# Side-chain swaps in an antibody Fv modelled against YoeB

A helical phenylalanine, ringed by nonpolar side chains from the antibody's long CDR-H3 loop, marks the site considered here on the putative mRNA interferase YoeB of Ferruginivarius sediminum. Acidic residues share its helix, and a strand runs alongside.

Target sequence: MRRVEFSSVARRQLARVAKKRPELLSAVFESVADLRLDPFGGLNKPEPLRGSYQGYWSIRLNKKDRLVYTVADDSILVYSVEGHYNDH

Starting Fv: VH: EVQLVESGGGLVQPGGSLRLSCAASGFTFSSLSFHWVRQAPGKGLEWVAYINSYSDDISYADSVKGRFTISADTSKNTAYLQMNSLRAEDTAVYYCARRVVKFDMEVVYVDLEETYYWGQGTLVTVSS VL: DIQMTQSPSSLSASVGDRVTITCRASQSIRSWLAWYQQKPGKAPKLLIYSASSLQSGVPSRFSGSRSGTDFTLTISSLQPEDFATYYCQQEYSGARTFGQGTKVEIK

Predicted structure:
Amino acid sequence: MRRVEFSSVARRQLARVAKKRPELLSAVFESVADLRLDPFGGLNKPEPLRGSYQGYWSIRLNKKDRLVYTVADDSILVYSVEGHYNDH
Amino acid sequence: EVQLVESGGGLVQPGGSLRLSCAASGFTFSSLSFHWVRQAPGKGLEWVAYINSYSDDISYADSVKGRFTISADTSKNTAYLQMNSLRAEDTAVYYCARRVVKFDMEVVYVDLEETYYWGQGTLVTVSS
Amino acid sequence: DIQMTQSPSSLSASVGDRVTITCRASQSIRSWLAWYQQKPGKAPKLLIYSASSLQSGVPSRFSGSRSGTDFTLTISSLQPEDFATYYCQQEYSGARTFGQGTKVEIK
Repeated sequence: MRRVEFSSVARRQLARVAKKRPELLSAVFESVADLRLDPFGGLNKPEPLRGSYQGYWSIRLNKKDRLVYTVADDSILVYSVEGHYNDH
Repeated sequence: EVQLVESGGGLVQPGGSLRLSCAASGFTFSSLSFHWVRQAPGKGLEWVAYINSYSDDISYADSVKGRFTISADTSKNTAYLQMNSLRAEDTAVYYCARRVVKFDMEVVYVDLEETYYWGQGTLVTVSS
Repeated sequence: DIQMTQSPSSLSASVGDRVTITCRASQSIRSWLAWYQQKPGKAPKLLIYSASSLQSGVPSRFSGSRSGTDFTLTISSLQPEDFATYYCQQEYSGARTFGQGTKVEIK
């Protein structure tokens, strides 16, 4: 089971999310619980990103928000928990 | 203490309808995913329906598609199963289940604790 | 839907026996498999999640393993409280299908 760490970007987002978007906060941690078990496949449908986001992965939290992360051997770094990366 | 309580079961004629509820209590925060599992008398477990209320992901077993509708009201910590066009084969104890994730952000790495809860079930009997 | 084929359907065993129960998935589910114990008149109880992770409060005589799409629950030394029915469940898809169950009875 991998350890999970948040980037400084993600931690700032979580500070806002905790105050203004409590359901998103729950979605983040339920998703992180799944990702630490398996960051590459499952119900969250993790997807590897391409192009300028090469080396990142994402899962959909809802229509608007994605969780973006990288995977190391023993850890996961969550880069972003709010918003949608622009891949178009 | 965290508890799940199913309600709304009973005796109904074929073709009838029932609405089951699964109310959660004792939580410090909302769970986003719920599922219903049923067990016919003397038989094994059968998954029925799943919802994630934040992502709007919904799935049904083939045996209930088009007849059953799962929903959730996160403000009430309650999931529902609307059962229409009931058949004798729908006779079962219906359980709800959900995962609860607790977390602590004050360490270098996120500390998570997850627990799975099941209700005690509500009996639905479909008989003439 | 993903089919879970569980075997045996029943077995008889004595206290102290090693018991092995298997599940096979009809397609890859990675490690998204749970094992449940159910006693008559009770809701199922989670034993193992993610194929091999022991749920909190579950005795260490229970263990799970995976080889491809084959999954195994092992009880290393059967105790009187372990006589129950056991189910596997895949959690890989939203359609979280169960195996047929294995009843473990006193010999």

Binder residues carry the prefix H: (heavy chain) or L: (light chain), while target residues, such as that phenylalanine, Phe29, have none. Numbering is sequential along each chain. Every structure and binding call below comes from prediction, and none has been measured. The starting Fv is the first working design.

(1) The first mutant pairs H:V108A with H:Y109T in CDR-H3, where H:Val108 grazes Glu5 and Arg11 and H:Tyr109 lies against the strand residues Arg3 and Glu5. By the model it is about as likely to bind as the working design, which stays unchanged. H:Ala108 has no lasting contact and H:Thr109 only brushes Val4, suggesting that the tyrosine's packing adds little.

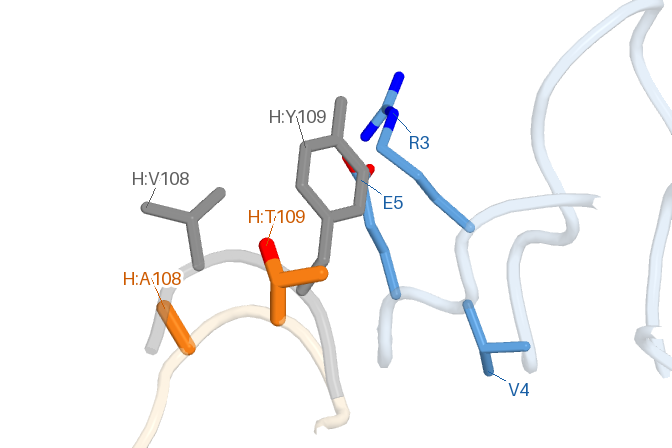
H:Y109T and H:V108A beside Arg3, Val4 and Glu5, with old side chains in gray, new ones in orange and target residues in blue. Throughout, dashed lines are the polar contacts of just the one model drawn; the discussion ignores those that don't recur across predictions.

(2) H:V101K puts a lysine in place of a CDR-H3 valine that rests on Phe29, Glu30 and Ala33. The mutant is expected to be a weaker binder and is dropped. Lysine keeps Glu30 and Ala33 but loses Phe29, and the hydrogen bonds from H:Leu32 and H:Arg99 to Glu30 disappear. Despite the acid nearby, a compact nonpolar side chain seems to fit this helix face better.

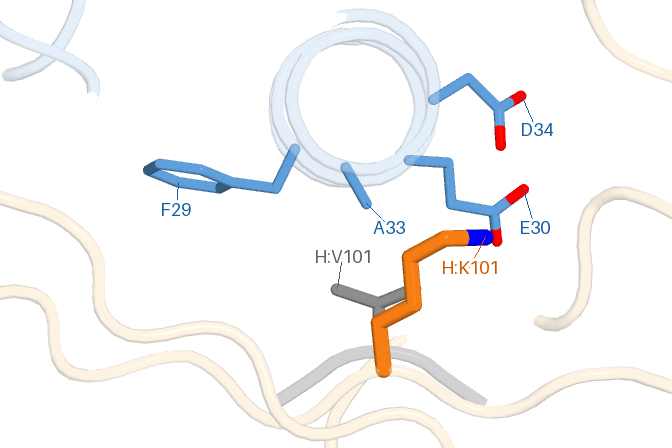
H:V101K with Phe29, Glu30, Ala33 and Asp34.

(3) H:Y54T alters a CDR-H2 tyrosine that sits among Glu23, Leu24, Ala27, Leu61 and Asn62 and hydrogen-bonds to Asn62. By the model, binding becomes less likely, so the tyrosine stays. Threonine makes only glancing contacts, probably because it is too short to span the gap between the helix and the Leu61 loop.

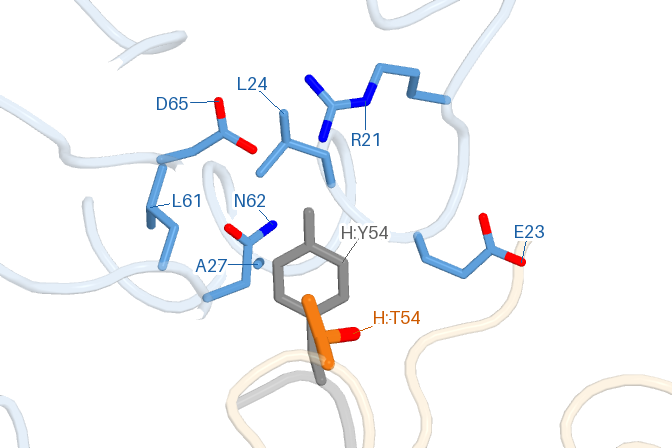
H:Y54T among Glu23, Leu24, Ala27, Leu61 and Asn62.

(4) This mutant combines H:F103Y, H:L112I, H:E114L and L:W32Y. In CDR-H3, H:Phe103 touches Leu25 and Phe29, H:Leu112 covers Phe29, Val32, Ala33 and Arg36, and H:Glu114 forms a salt bridge with Arg36. In CDR-L1, L:Trp32 lies on Asp34, Leu37, Asp38 and Gly42 and hydrogen-bonds to the Gly41 backbone. A weaker binder is expected, and none of the swaps is kept. H:Tyr103 loses Leu25, H:Ile112 loses Phe29 but gains a backbone hydrogen bond to Arg36, H:Leu114 trades the salt bridge for contact with Ala33, and L:Tyr32 misses the glycines. The cost cannot be assigned to any single swap.

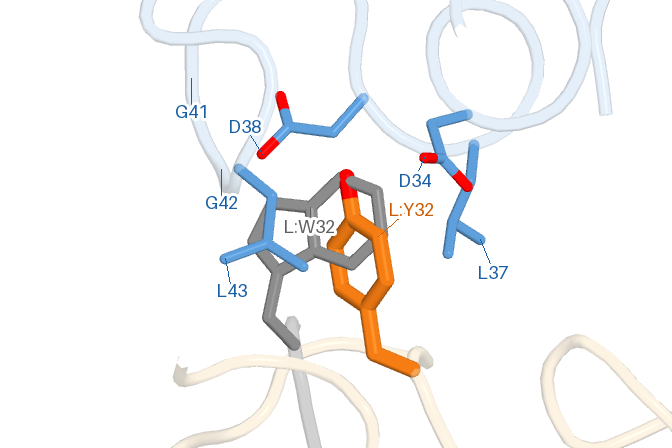
L:W32Y with Asp34, Leu37, Asp38, Gly41 and Gly42.

(5) H:Y54F removes the hydroxyl from H:Tyr54, the residue that hydrogen-bonds to Asn62. This mutant is expected to be a stronger binder and becomes the working design. The ring keeps all its neighbours, although that hydrogen bond is gone, as is a salt bridge from H:Asp57 to Arg60. Taken with the threonine result, this suggests that the site rewards ring packing and that the hydroxyl may not repay the cost of shedding its water.

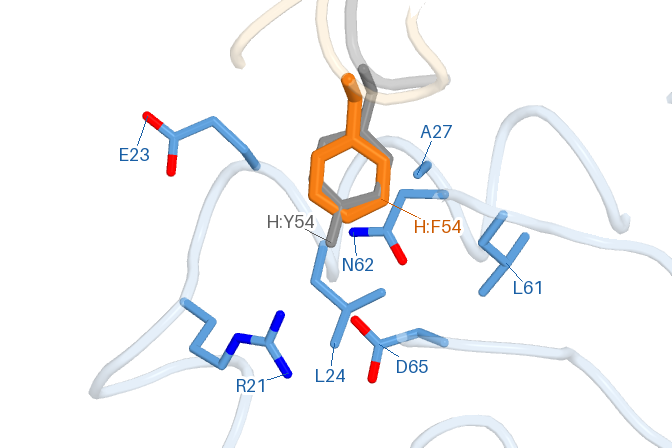
H:Y54F among Glu23, Leu24, Ala27, Leu61 and Asn62.

(6) H:M105I and L:W32F change a CDR-H3 methionine lying on Leu14 and Phe29 and the tryptophan that reaches from Asp34 to Gly42. The pair makes the Fv more likely to bind, by the model, and both are carried forward. H:Ile105 keeps the methionine's partners, while L:Phe32 holds Asp34, Leu37 and Asp38 but gives up the glycines. Nearby, H:Phe103 shifts from Leu25 to Phe6 and Val32. That repacking may help, though neither swap is tested alone.

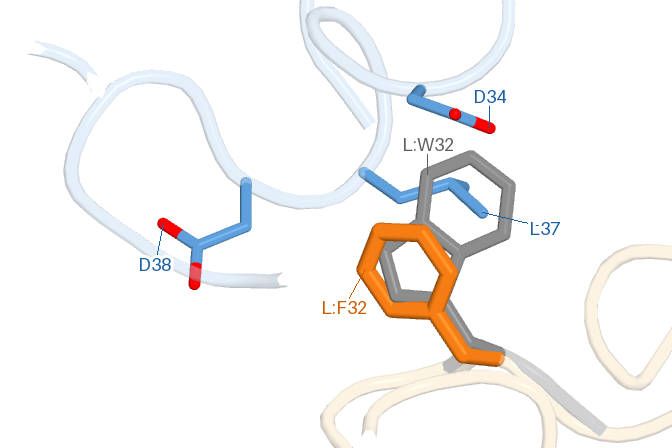
L:W32F beside Asp34, Leu37 and Asp38, with the old binder laid onto the new pose.

(7) H:F103Y adds a hydroxyl to the ring that now contacts Phe6, Phe29 and Val32. Expected binding is essentially unchanged, and the working design keeps phenylalanine. Tyrosine settles on Leu25 and Phe29, while H:Val110 and H:Leu112 gain contact with Phe29. The loop appears able to redistribute its packing around either ring.

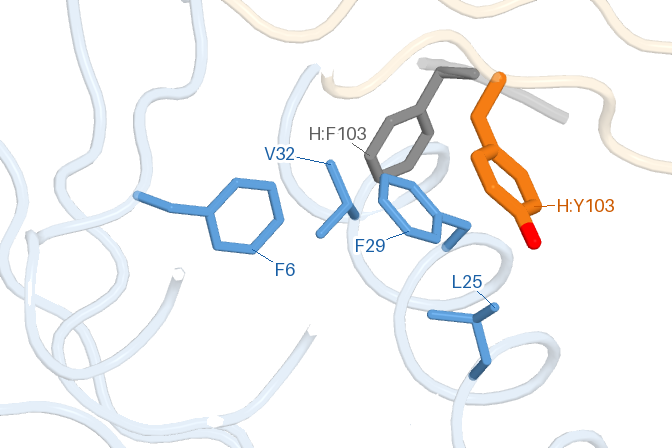
H:F103Y with Phe6, Leu25, Phe29 and Val32.

(8) H:F29I, H:F54Y, H:I105M and L:F32Y are made together. H:Phe29 in CDR-H1 touches Pro22 and Glu23, H:Phe54 sits between the helix and the Leu61 loop, H:Ile105 meets Leu14 and the target's Phe29, and L:Phe32 covers Asp34, Leu37 and Asp38. The result is expected to be a far weaker binder and is discarded. H:Ile29 moves to Ser26 and the target's Phe29, and hydrogen bonds form from H:Tyr54 to Asn62, H:Met105 to Arg11, and L:Tyr32 to the backbone of Asp34 and Asp38. Added hydrogen bonds evidently guarantee nothing. Undoing H:Y54F probably contributes, but the contacts do not explain so large a drop.

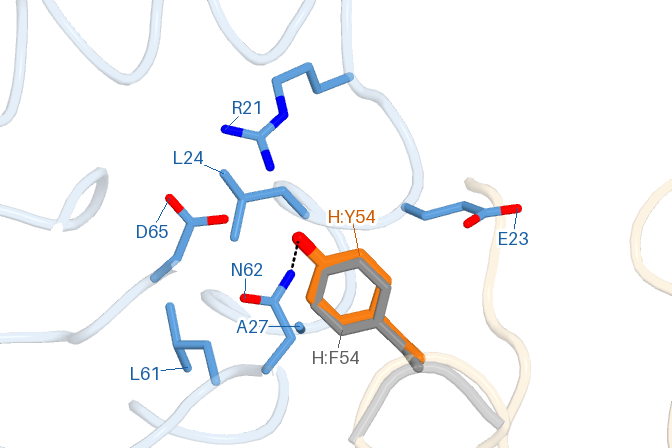
H:F54Y among Glu23, Leu24, Ala27, Leu61 and Asn62.

(9) L:G94A adds a methyl group to a CDR-L3 glycine that skims Leu43. By the model this mutant is more likely to bind, and it becomes the working design. Alanine touches Leu43 just as lightly, so the contacts offer no explanation. A less flexible loop is one possibility.

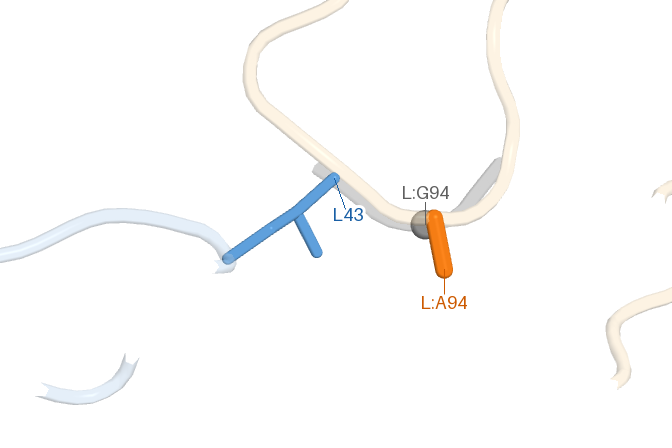
L:G94A next to Leu43.

(10) H:F103Y is now paired with H:V110P. H:Phe103 lies on Phe6, Phe29 and Val32, while H:Val110 contacts Val4, Phe6 and Val32 and shares a main-chain hydrogen bond with Val4. The mutant is expected to be neither stronger nor weaker as a binder and is not adopted. Tyrosine again takes Leu25 and Phe29. Proline, which has no amide hydrogen, loses the Val4 bond and only grazes Phe6 and Phe29. New packing of H:Leu112 against Phe29 and Val32 may compensate.

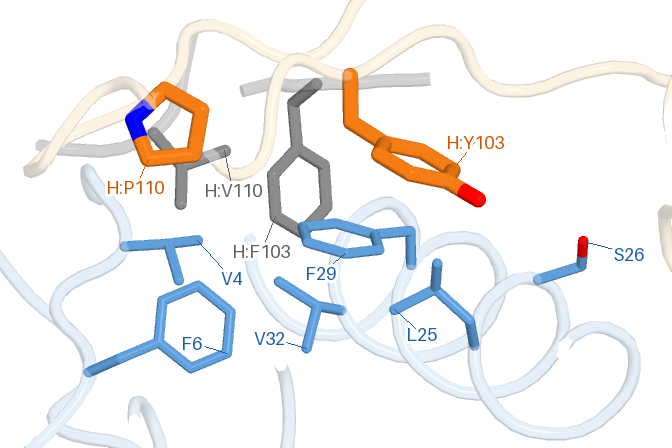
H:F103Y and H:V110P with Val4, Phe6, Leu25, Phe29 and Val32.

(11) The swaps here are H:R99F, H:E106Q, H:Y109L and L:Y92E. In CDR-H3, H:Arg99 forms a salt bridge with Asp34, H:Glu106 has no regular partner, and H:Tyr109 rests on Arg3 and Glu5. In CDR-L3, L:Tyr92 hydrogen-bonds to Asp38 and touches Gly42. Binding is far less likely, by the model, and the working design stands. The mutant cannot be placed reliably on the target, so its contacts are unknown. Removing a positive charge near Asp34 and adding a negative one near Asp38 plausibly suits this acidic patch poorly.

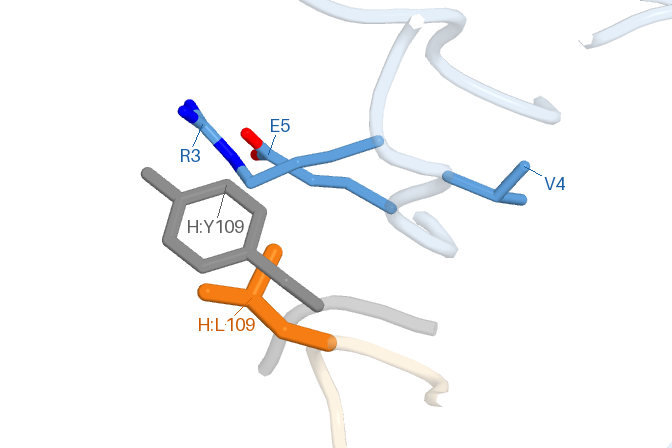
H:Y109L beside Arg3, Val4 and Glu5.

(12) H:L32N, H:F54R, H:V101F and H:L112D all replace nonpolar residues along the target helix. H:Leu32 in CDR-H1 touches Ser26 and Ala27, H:Phe54 spans Leu24 to Leu61, H:Val101 meets Phe29, Glu30 and Ala33, and H:Leu112 meets Ala33 and Arg36. A much weaker binder is expected, and the set is rejected. No dependable arrangement of the complex emerges. Polar or charged groups at packing positions, with extra bulk at H:101, may spoil the fit, but their effects cannot be separated.

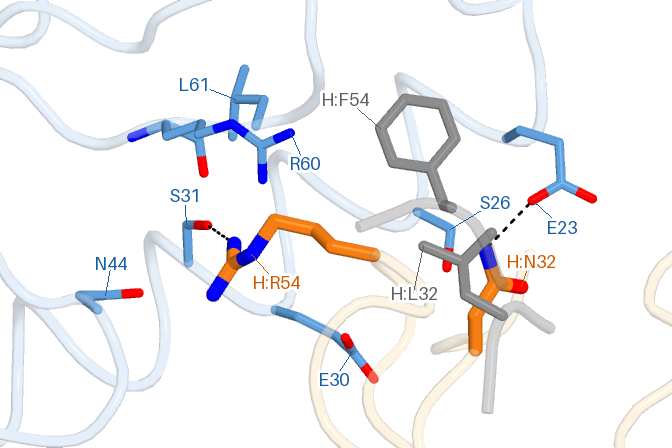
H:F54R and H:L32N with Glu23, Ser26, Glu30, Arg60 and Leu61.

(13) H:F29S removes a CDR-H1 ring that, in the current working design, leans on Ser26. The modelled likelihood of binding stays level, and the swap is not kept. Serine scarcely reaches Ser26, and H:Ile105 gains a backbone hydrogen bond to Arg11. This ring seems to contribute little to the interface.

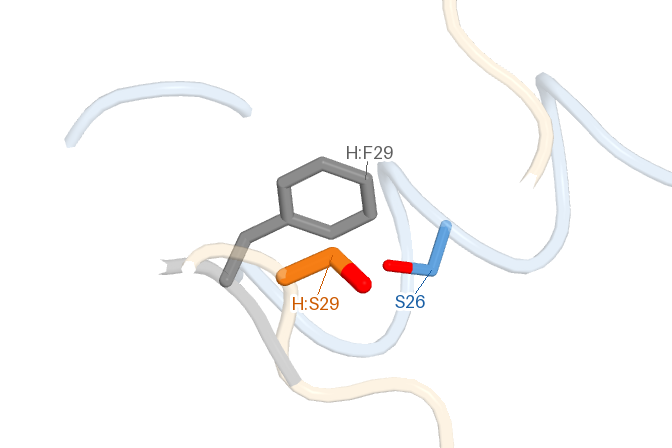
H:F29S next to Ser26.

(14) This mutant carries H:I105L, H:V110P, H:L112P and L:S31D. Beforehand, H:Ile105 contacts Leu14 and Phe29, H:Val110 contacts Val4, Phe6 and Val32, H:Leu112 contacts Ala33 and Arg36, and L:Ser31 in CDR-L1 brushes Leu37. It is expected to be a stronger binder and takes over as the working design. H:Leu105 adds Phe6, H:Pro110 holds only Phe6, H:Pro112 keeps the leucine's partners, and L:Asp31 meets Met1. The backbones of H:Leu105 and H:Val108 hydrogen-bond to Arg11, and H:Phe103 extends to Val4 and Ala33. The prolines may hold CDR-H3 in a well-fitting shape, although the gain belongs to the set as a whole.

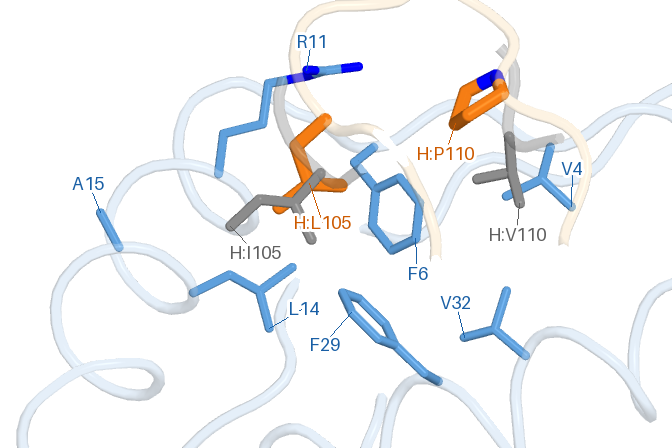
H:I105L and H:V110P with Val4, Phe6, Arg11, Leu14 and Phe29.

(15) H:S33T enlarges a CDR-H1 serine in faint contact with Glu30. By the model, the mutant is about equally likely to bind, so serine remains. Threonine's contact is just as faint, and its extra methyl group apparently finds nothing to pack against.

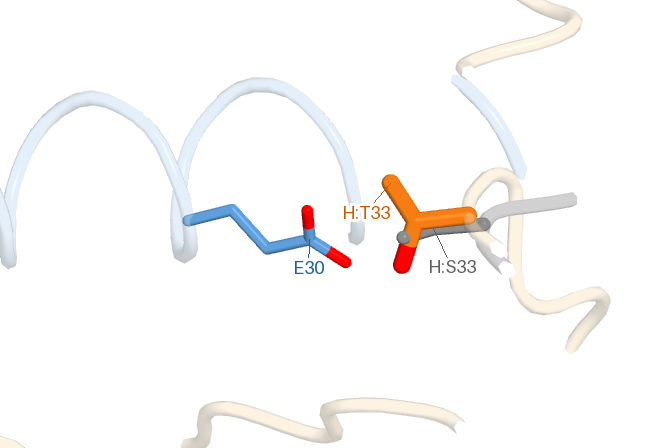
H:S33T next to Glu30.

The best design overall is mutant 14, which differs from the start by H:Y54F, H:M105L, H:V110P, H:L112P, L:S31D, L:W32F and L:G94A. Its interface is predicted with confidence, and it is expected to be a far stronger binder than the starting Fv.

Final Fv: VH: EVQLVESGGGLVQPGGSLRLSCAASGFTFSSLSFHWVRQAPGKGLEWVAYINSFSDDISYADSVKGRFTISADTSKNTAYLQMNSLRAEDTAVYYCARRVVKFDLEVVYPDPEETYYWGQGTLVTVSS VL: DIQMTQSPSSLSASVGDRVTITCRASQSIRDFLAWYQQKPGKAPKLLIYSASSLQSGVPSRFSGSRSGTDFTLTISSLQPEDFATYYCQQEYSAARTFGQGTKVEIK

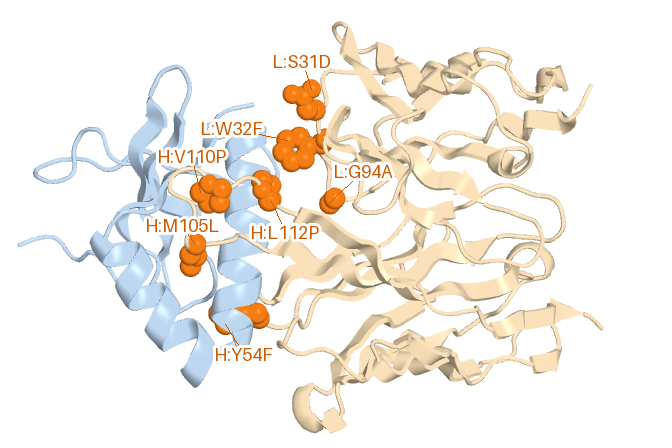
The whole final complex, with the target in pale blue, the binder in pale orange and side chains that differ from the start as orange spheres.

Against this target, the predictions favor a nonpolar CDR-H3 surface over Phe29 and its neighbours Phe6, Leu14, Val32 and Ala33. That means a compact valine at H:101, an aromatic ring at H:103 and an aliphatic residue such as leucine at H:105. The best-ranked loop also has prolines at H:110 and H:112 and offers its backbone to Arg11. The clearest single preferences are phenylalanine over tyrosine or threonine at H:54, between Leu24 and Leu61, and alanine over glycine at L:94, for reasons the contacts do not show. Around Asp34, Leu37 and Asp38, the favored design keeps salt bridges from H:Arg99 and L:Arg30 and packing from L:Phe32 and L:Tyr92, though none of these is tested alone.

The predictions are largely indifferent to the smaller side chains tried at H:29, H:108 and H:109 in mutants 1 and 13, and to threonine at H:33. They disfavor lysine at H:101, a short polar residue at H:54, and combinations that put charge into the nonpolar contacts or make the binder more negative opposite Asp34 and Asp38.